# A nanobody against the hydrogenase maturation protein HypC

The nanobody covered a patch of β-strands and loops on HypC from Actinomycetes, where exposed hydrophobic side chains lay among acidic and basic ones. Everything said here about structures and binding rests on computational prediction, not measurement.

Target sequence: MCLGELAEVVEAPDGHTALVLARGRTTRVSLLTLDGAVAPGDWLLCHSGFALRRISPQEAHDAAALRATAPDTTPADVTTREEGP

Starting nanobody: QVQLQESGGGLVQPGGSLRLSCAASGSTDNILREGWYRQAPGKQREQVATIYRAGGTNYADSVKGRFTISRDNAKNTVYLQMNSLKPEDTAVYYCNALSLLTPSEVRESWGQGTQVTVSS

A model of the two together, with the target as the first chain:
């Protein structure tokens, strides 16, 4: 399992950067290390301002659950959780 | 602040169609994405369809090919066209919007929900 922050692509205007959402905050990440284009709705594993790889929505859900129980290698506040009614 | 109002729910037979509407009001200029979620009794809420400000869409696998999300910017309204409805589509459907609160912080807004019941 790669360390990093799971994030949803919200906008991908130029093929070089993406606006991503994690834990109630948007940030811009570089797509330099990623093959191919991203689209809104894609999920990415991000670290240090870079997108490391693409993640399916199901993998994002599964990885967030595993990260919540892992040793302190990823801050708990980067795990996205939706506990809706 | 964004307020969302759903409409269009109801009772429909299997194989039927229904169109849900979600009218947005208030500070709608900073909405990054809008979407539909649903919750059946005793189940967790699940994503159904999402539409992004730039026009991209995303669908749950269970509804692909049957449901279509669209937006009318002049009316600040998002639609969910639901075709080939099945009993397992029965749920309360909620509209959701994600808005920028600051340059980097977001806020989610939820509608009150509209009941969709698919029953023979």
């Amino acid at each position: 399992m790669c360390l990093g922050e799971l994030a949803e692509v919200v906008e991908a205007p130029d093929g070089h950067t993406a606006l991503v959402l994690a834990r109630g905050r948007t940030t811009r990440v570089s797509l330099l290390t990623l093959d191919g284009a991203v689209a809104p709705g894609d999920w990415l594993l991000c670290h240090s301002g870079f997108a490391l790889r693409r993640i399916s929505p199901q993998e994002a859900h599964d990885a967030a659950a595993l990260r919540a129980t892992a040793p302190d290698t990823t801050p708990a506040d980067v795990t996205t959780r939706e506990e809706g009614p | 602040q964004v307020q969302l109002q759903e409409s269009g729910g109801g009772l429909v037979q299997p194989g039927g169609s229904l169109r849900l509407s979600c009218a947005a009001s208030g500070s709608t200029d900073n909405i990054l994405r809008e979407g539909w979620y649903r919750q059946a009794p005793g189940k967790q809420r699940e994503q159904v369809a999402t539409i992004y400000r730039a026009g991209g869409t995303n669908y749950a696998d269970s509804v692909k090919g049957r449901f279509t999300i669209s937006r009318d910017n002049a009316k600040n309204t998002v639609y969910l066209q639901m075709n080939s409805l099945k009993p397992e589509d029965t749920a309360v459907y909620y509209c959701n919007a994600l808005s920028l609160l600051t340059p980097s912080e977001v806020r989610e807004s939820w509608g009150q929900g509209t009941q969709v019941t698919v029953s023979s």

Residues are numbered sequentially along each chain, not by an antibody scheme. Every mutation was in the nanobody and was made on the incumbent, the best design so far.

## Contacts across the three CDRs

The first design combined P103L and E108N in CDR3, where P103 had grazed target T26 and E108 had grazed target E82. It came out about level in the prediction, so the starting nanobody remained the incumbent. In a shifted pose, L103 still only brushed T26 and N108 had no lasting partner.

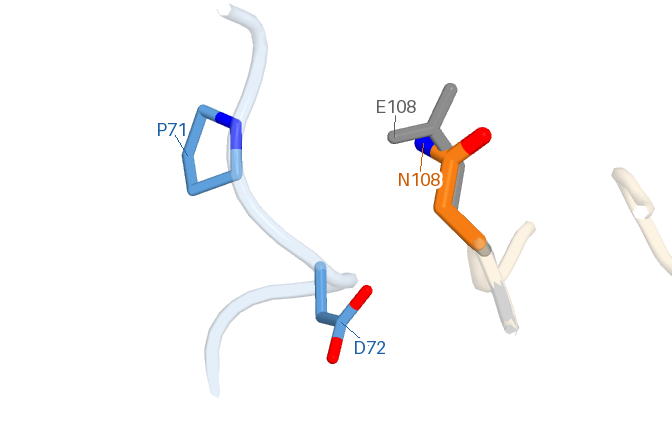
E108N near target P71 and D72, with the old side chain gray, the new one orange and target residues blue. In every panel, a dashed line is a polar contact in that particular model; some don't hold up in repeat predictions, and the text doesn't count them.

L32Y in CDR1 and Y52K in CDR2 changed two packing residues. L32 had rested on target V10, while Y52 had hydrogen-bonded to target E8 and packed against E8, V10, P40 and G41. The prediction put this design far behind, with no reliable pose. Lysine probably could not replace the broad aromatic ring, though the bulkier Y32 may also have hurt.

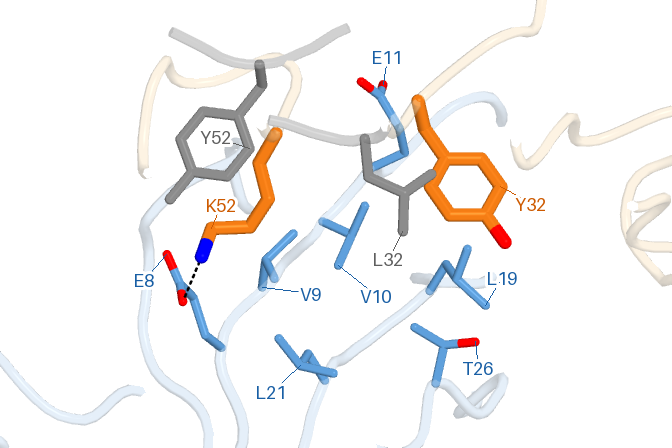
Y52K and L32Y with target residues including E8 and V10.

R53H and N58G altered CDR2, where R53 had formed a salt bridge with target E11 and N58 had skimmed target G41. This design came out behind. Neither new residue held a contact, and L32 left V10 as the pose moved. Histidine, shorter and mostly uncharged, was probably a poor partner for E11.

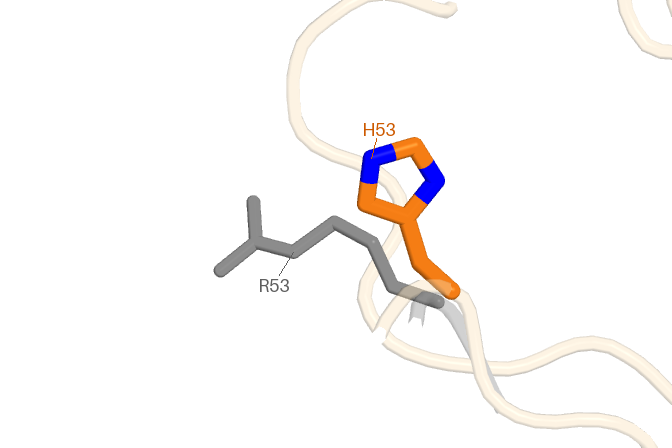
R53H, with no target residue close enough to be drawn.

Next came L98P and S104T. L98 had packed on target L21, and S104 had made backbone hydrogen bonds with target T26. The prediction was essentially a tie, and the incumbent stayed. P98 and T104 preserved those contacts, while the binder gained V106 packing on target R25 and lost L32 packing on V10. Compact replacements apparently fitted here.

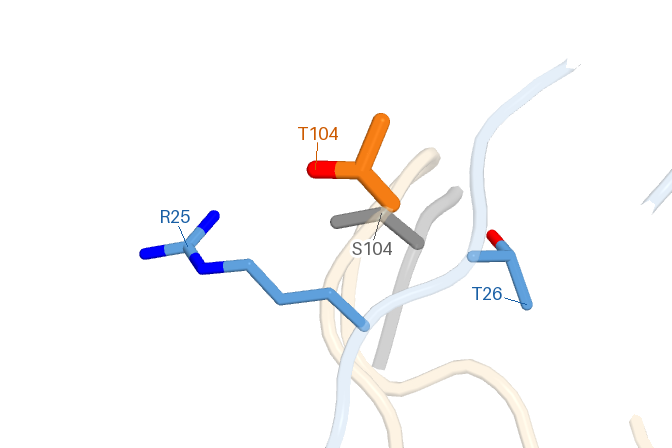
S104T beside target R25 and T26.

N58D was paired with V106Y. N58 had only brushed target G41, but V106 had packed on target L21 and G24 and shared a backbone hydrogen bond with G24. The design fell far behind and could not be placed with confidence. Tyrosine may have been too large for such a close approach, although the new charge on D58 could also have mattered.

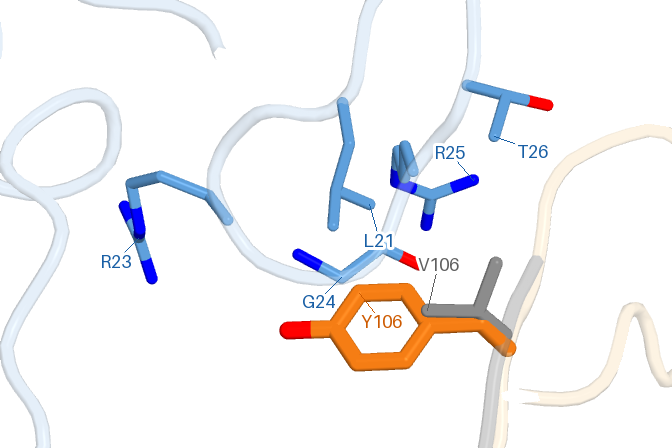
V106Y laid onto the earlier pose, near target L21 and G24.

R53K and S104Y changed the salt-bridge partner of target E11 and a backbone partner of target T26. In the prediction they came out behind, without a dependable pose. Lysine kept the charge but lacked arginine's forked hydrogen-bonding group, and tyrosine may have crowded the backbone pairing.

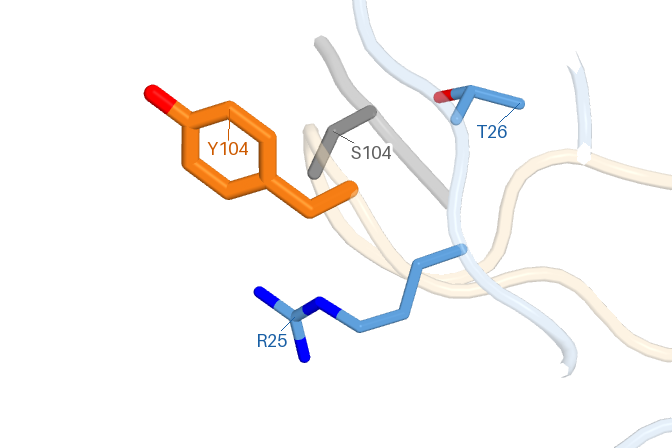
S104Y next to target R25 and T26.

L98W enlarged a residue that had packed on target L21, and E108K reversed a charge that had grazed target E82. The pair finished behind the incumbent. W98 packed on target L21 and R67 and K108 formed a salt bridge with target D72, but the pose shifted and L32 left V10. The added contacts apparently did not compensate for the rearrangement.

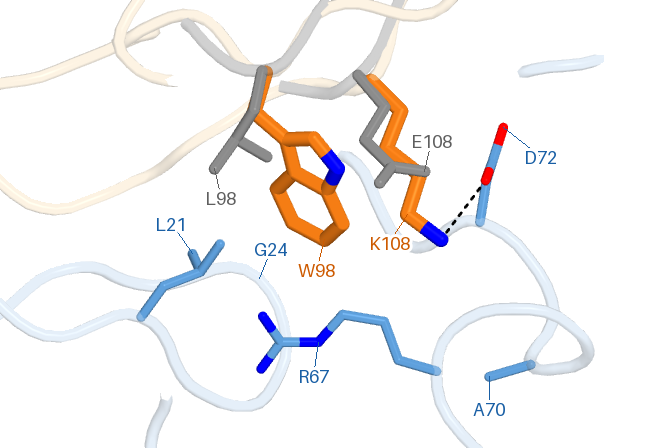
E108K and L98W with target residues including L21, R67 and D72.

R53Y and N58L replaced the arginine paired with target E11 and the asparagine skimming target G41. This design came out far behind in the prediction, and no convincing pose emerged. Losing the positive charge opposite E11 was a likely contributor.

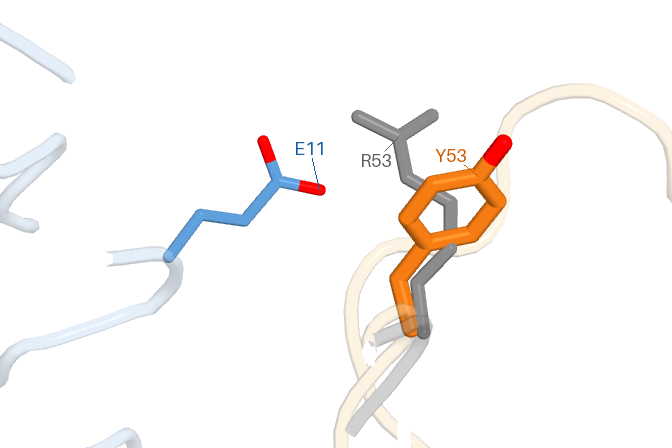
R53Y laid onto the earlier pose, near target E11.

L32S and S104R acted on the packing against target V10 and the backbone bonds to target T26. The result lay far behind, with no reliable pose. Serine offered little hydrophobic surface, and arginine may have been repelled by target R25.

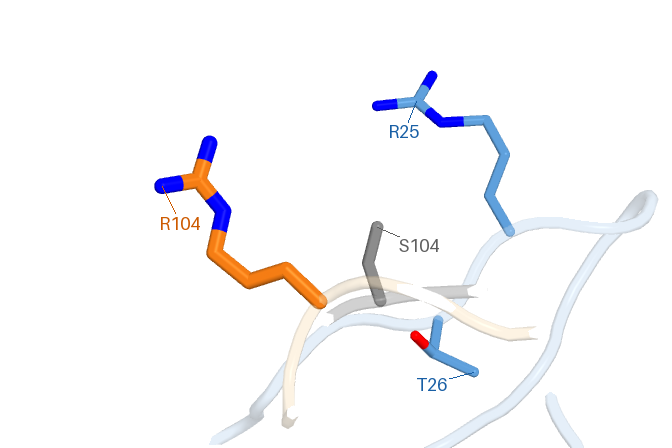
S104R alongside target R25 and T26.

L32G and S104T revisited those contacts with target V10 and T26. The prediction left them far behind and the binding mode unresolved. Since T104 had been tolerated alongside P98, suspicion fell on glycine, which removed a side chain and may have loosened CDR1.

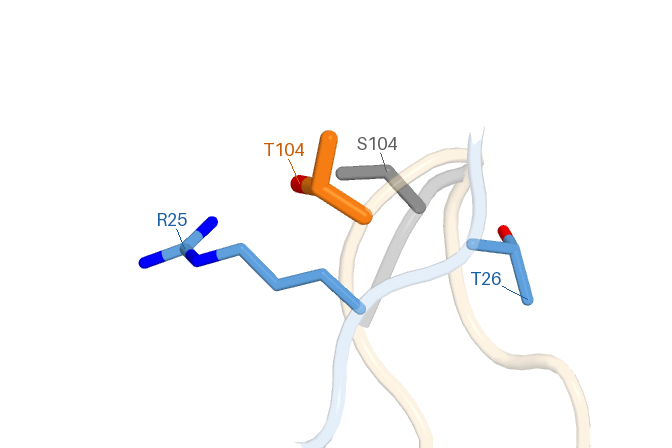
S104T laid onto the earlier pose, with target R25 and T26.

L32N and R33N both lay in CDR1, where L32 had covered target V10 and R33 had packed against target E8 and formed a salt bridge with it. This design also came out far behind, lacking a credible pose. Short, neutral asparagines could probably supply neither the hydrophobic contact nor the charge.

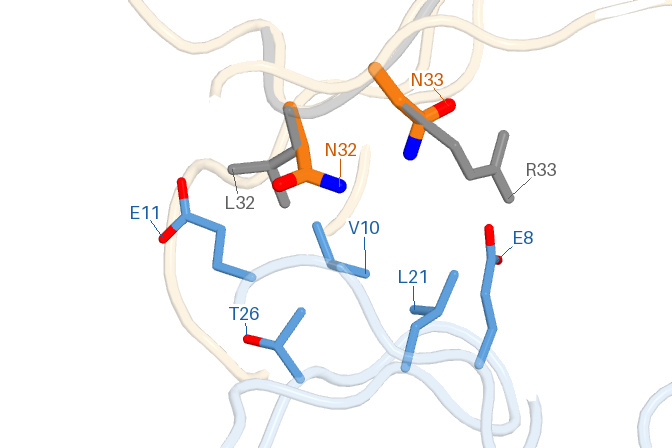
L32N and R33N laid onto the earlier pose, near target E8 and V10.

With R53L and L98I, the mutations fell on the partners of target E11 and L21. The prediction placed the pair far behind and gave no trustworthy pose. Leucine could not form the salt bridge, and isoleucine's different branching may have added to the cost.

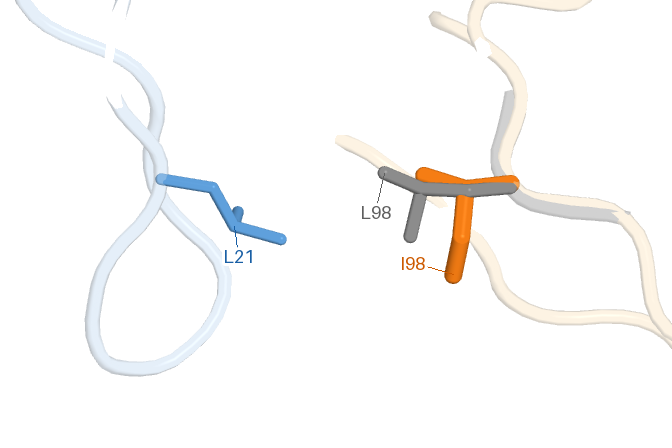
L98I laid onto the earlier pose, beside target L21.

## CDR3 along the target's L21 to T26 stretch

L100Q and P103E replaced two residues that had only grazed target T26. This design came out ahead in the prediction and became the incumbent, so both mutations were carried forward. In the shifted pose, Q100 hydrogen-bonded to T26, E103 made a backbone hydrogen bond to it, and binder R107 packed on target E83. Polar groups seemed to suit this threonine, though neither mutation could be credited alone.

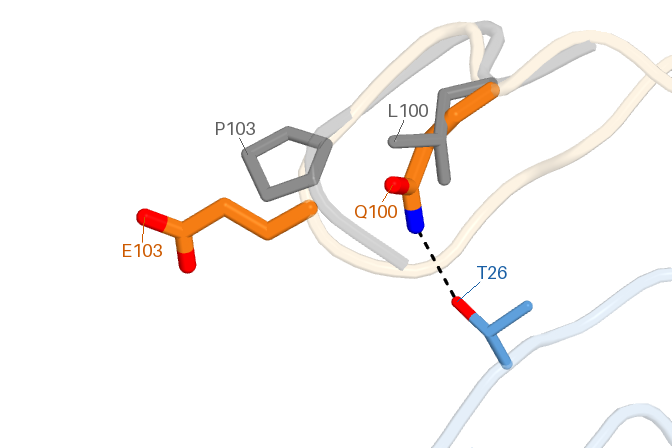
L100Q and P103E around target T26.

L98V and V106Q changed two residues that had packed on target L21, with V106 also bonded to the G24 backbone. They came out far behind the new incumbent. V98 scarcely reached L21, while Q106 still packed there but bonded to the R25 backbone instead of G24. The binder also lost the E103 bond to T26, an S104 bond to R25 and L32 packing on V10, though N58 settled on G41. Thinner packing and a displaced loop were plausible causes.

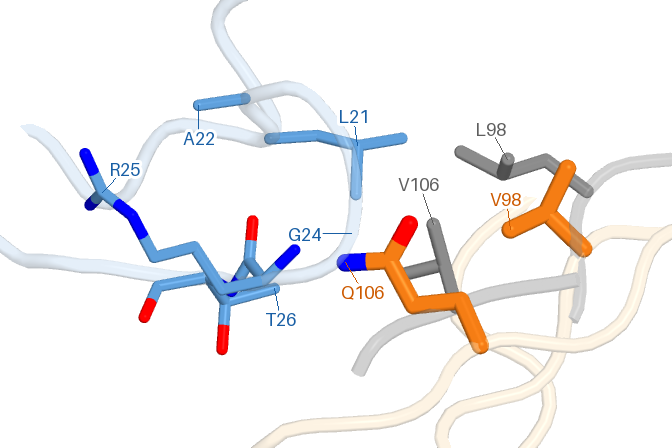
V106Q and L98V with target residues including L21, G24 and R25.

R33L and R107Q replaced arginines that had made packing contacts and salt bridges with target E8 and E83, respectively. The prediction dropped this design far behind, with no settled pose. Neutral side chains probably left those acidic partners unsatisfied.

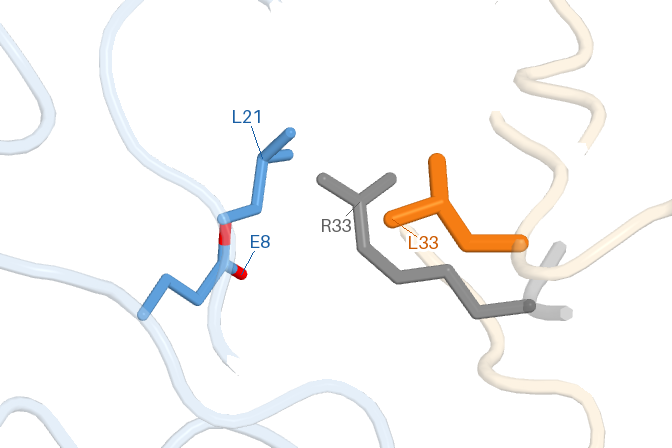
R33L near target E8 and L21.

S104Q and V106L followed. S104 had hydrogen-bonded to target R25 and T26, and V106 had lain against target L21 and G24. The design ended far behind. L106 packed more widely, reaching R25 and T26, but lost the backbone bond to G24, and Q104 only brushed G24 and R25. Binder E103, E105 and R107 lost contacts too, suggesting that the longer side chains had pushed CDR3 out of register.

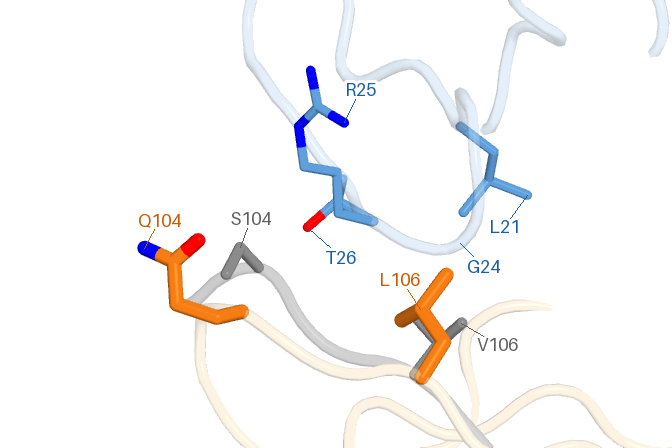
V106L and S104Q with target L21, G24, R25 and T26.

L98Y and V106L enlarged both residues that had packed on target L21. In the prediction this design trailed far behind, without a confident placement. Crowding around L21 was a reasonable explanation.

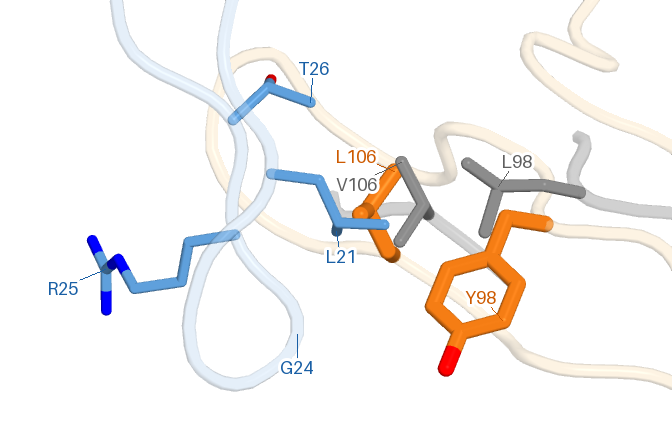
V106L and L98Y near target L21, G24, R25 and T26.

## CDR1 and CDR2 at the margin of the interface

E34T and G56N changed residues that had made no lasting target contact. The design came out ahead in the prediction, and both mutations were kept. N56 packed on target P40, while T34 still had no partner. The pose shifted, L32 left V10, and binder E105 lost its salt bridge with target R25. The P40 contact may have helped, as might removing a negative charge facing an acidic target, but the two effects were not separated.

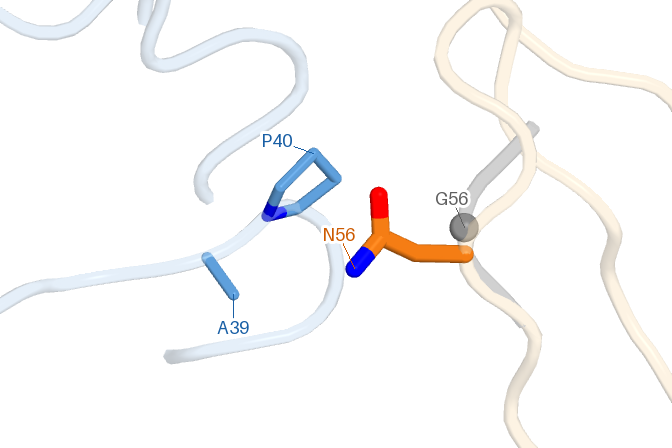
G56N beside target A39 and P40.

## The interface as a whole

That design, carrying E34T, G56N, L100Q and P103E, was the best overall. It came out far ahead of the start in the prediction, with a moderately confident interface.

Final nanobody: QVQLQESGGGLVQPGGSLRLSCAASGSTDNILRTGWYRQAPGKQREQVATIYRAGNTNYADSVKGRFTISRDNAKNTVYLQMNSLKPEDTAVYYCNALSQLTESEVRESWGQGTQVTVSS

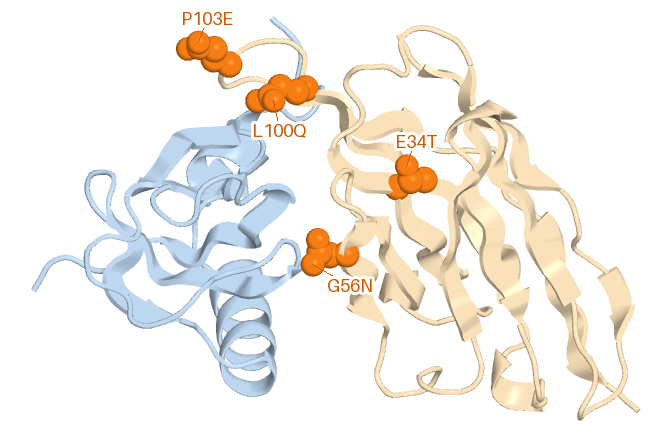
The final complex, with the target pale blue, the binder pale orange and the mutated side chains as orange spheres.

Because mutations came in pairs, preferences at single positions remained inferences. The predictions favored binder arginines at 33 and 53, opposite target E8 and E11, and tyrosine at 52, spanning target E8, V10, P40 and G41. They favored leucine at 32, which finally packed on target L19 rather than V10, and asparagine at 56 against target P40.

In CDR3, the predictions favored moderate hydrophobic side chains, L98 and V106, on target L21. Polar Q100 and E103 suited target T26, as did a small serine or threonine at 104. The changes to avoid were replacing the arginines, stripping position 32 of its hydrophobic side chain, placing aromatics at 98, and putting long or bulky residues at 104 or 106, where the binder's backbone paired with the target's.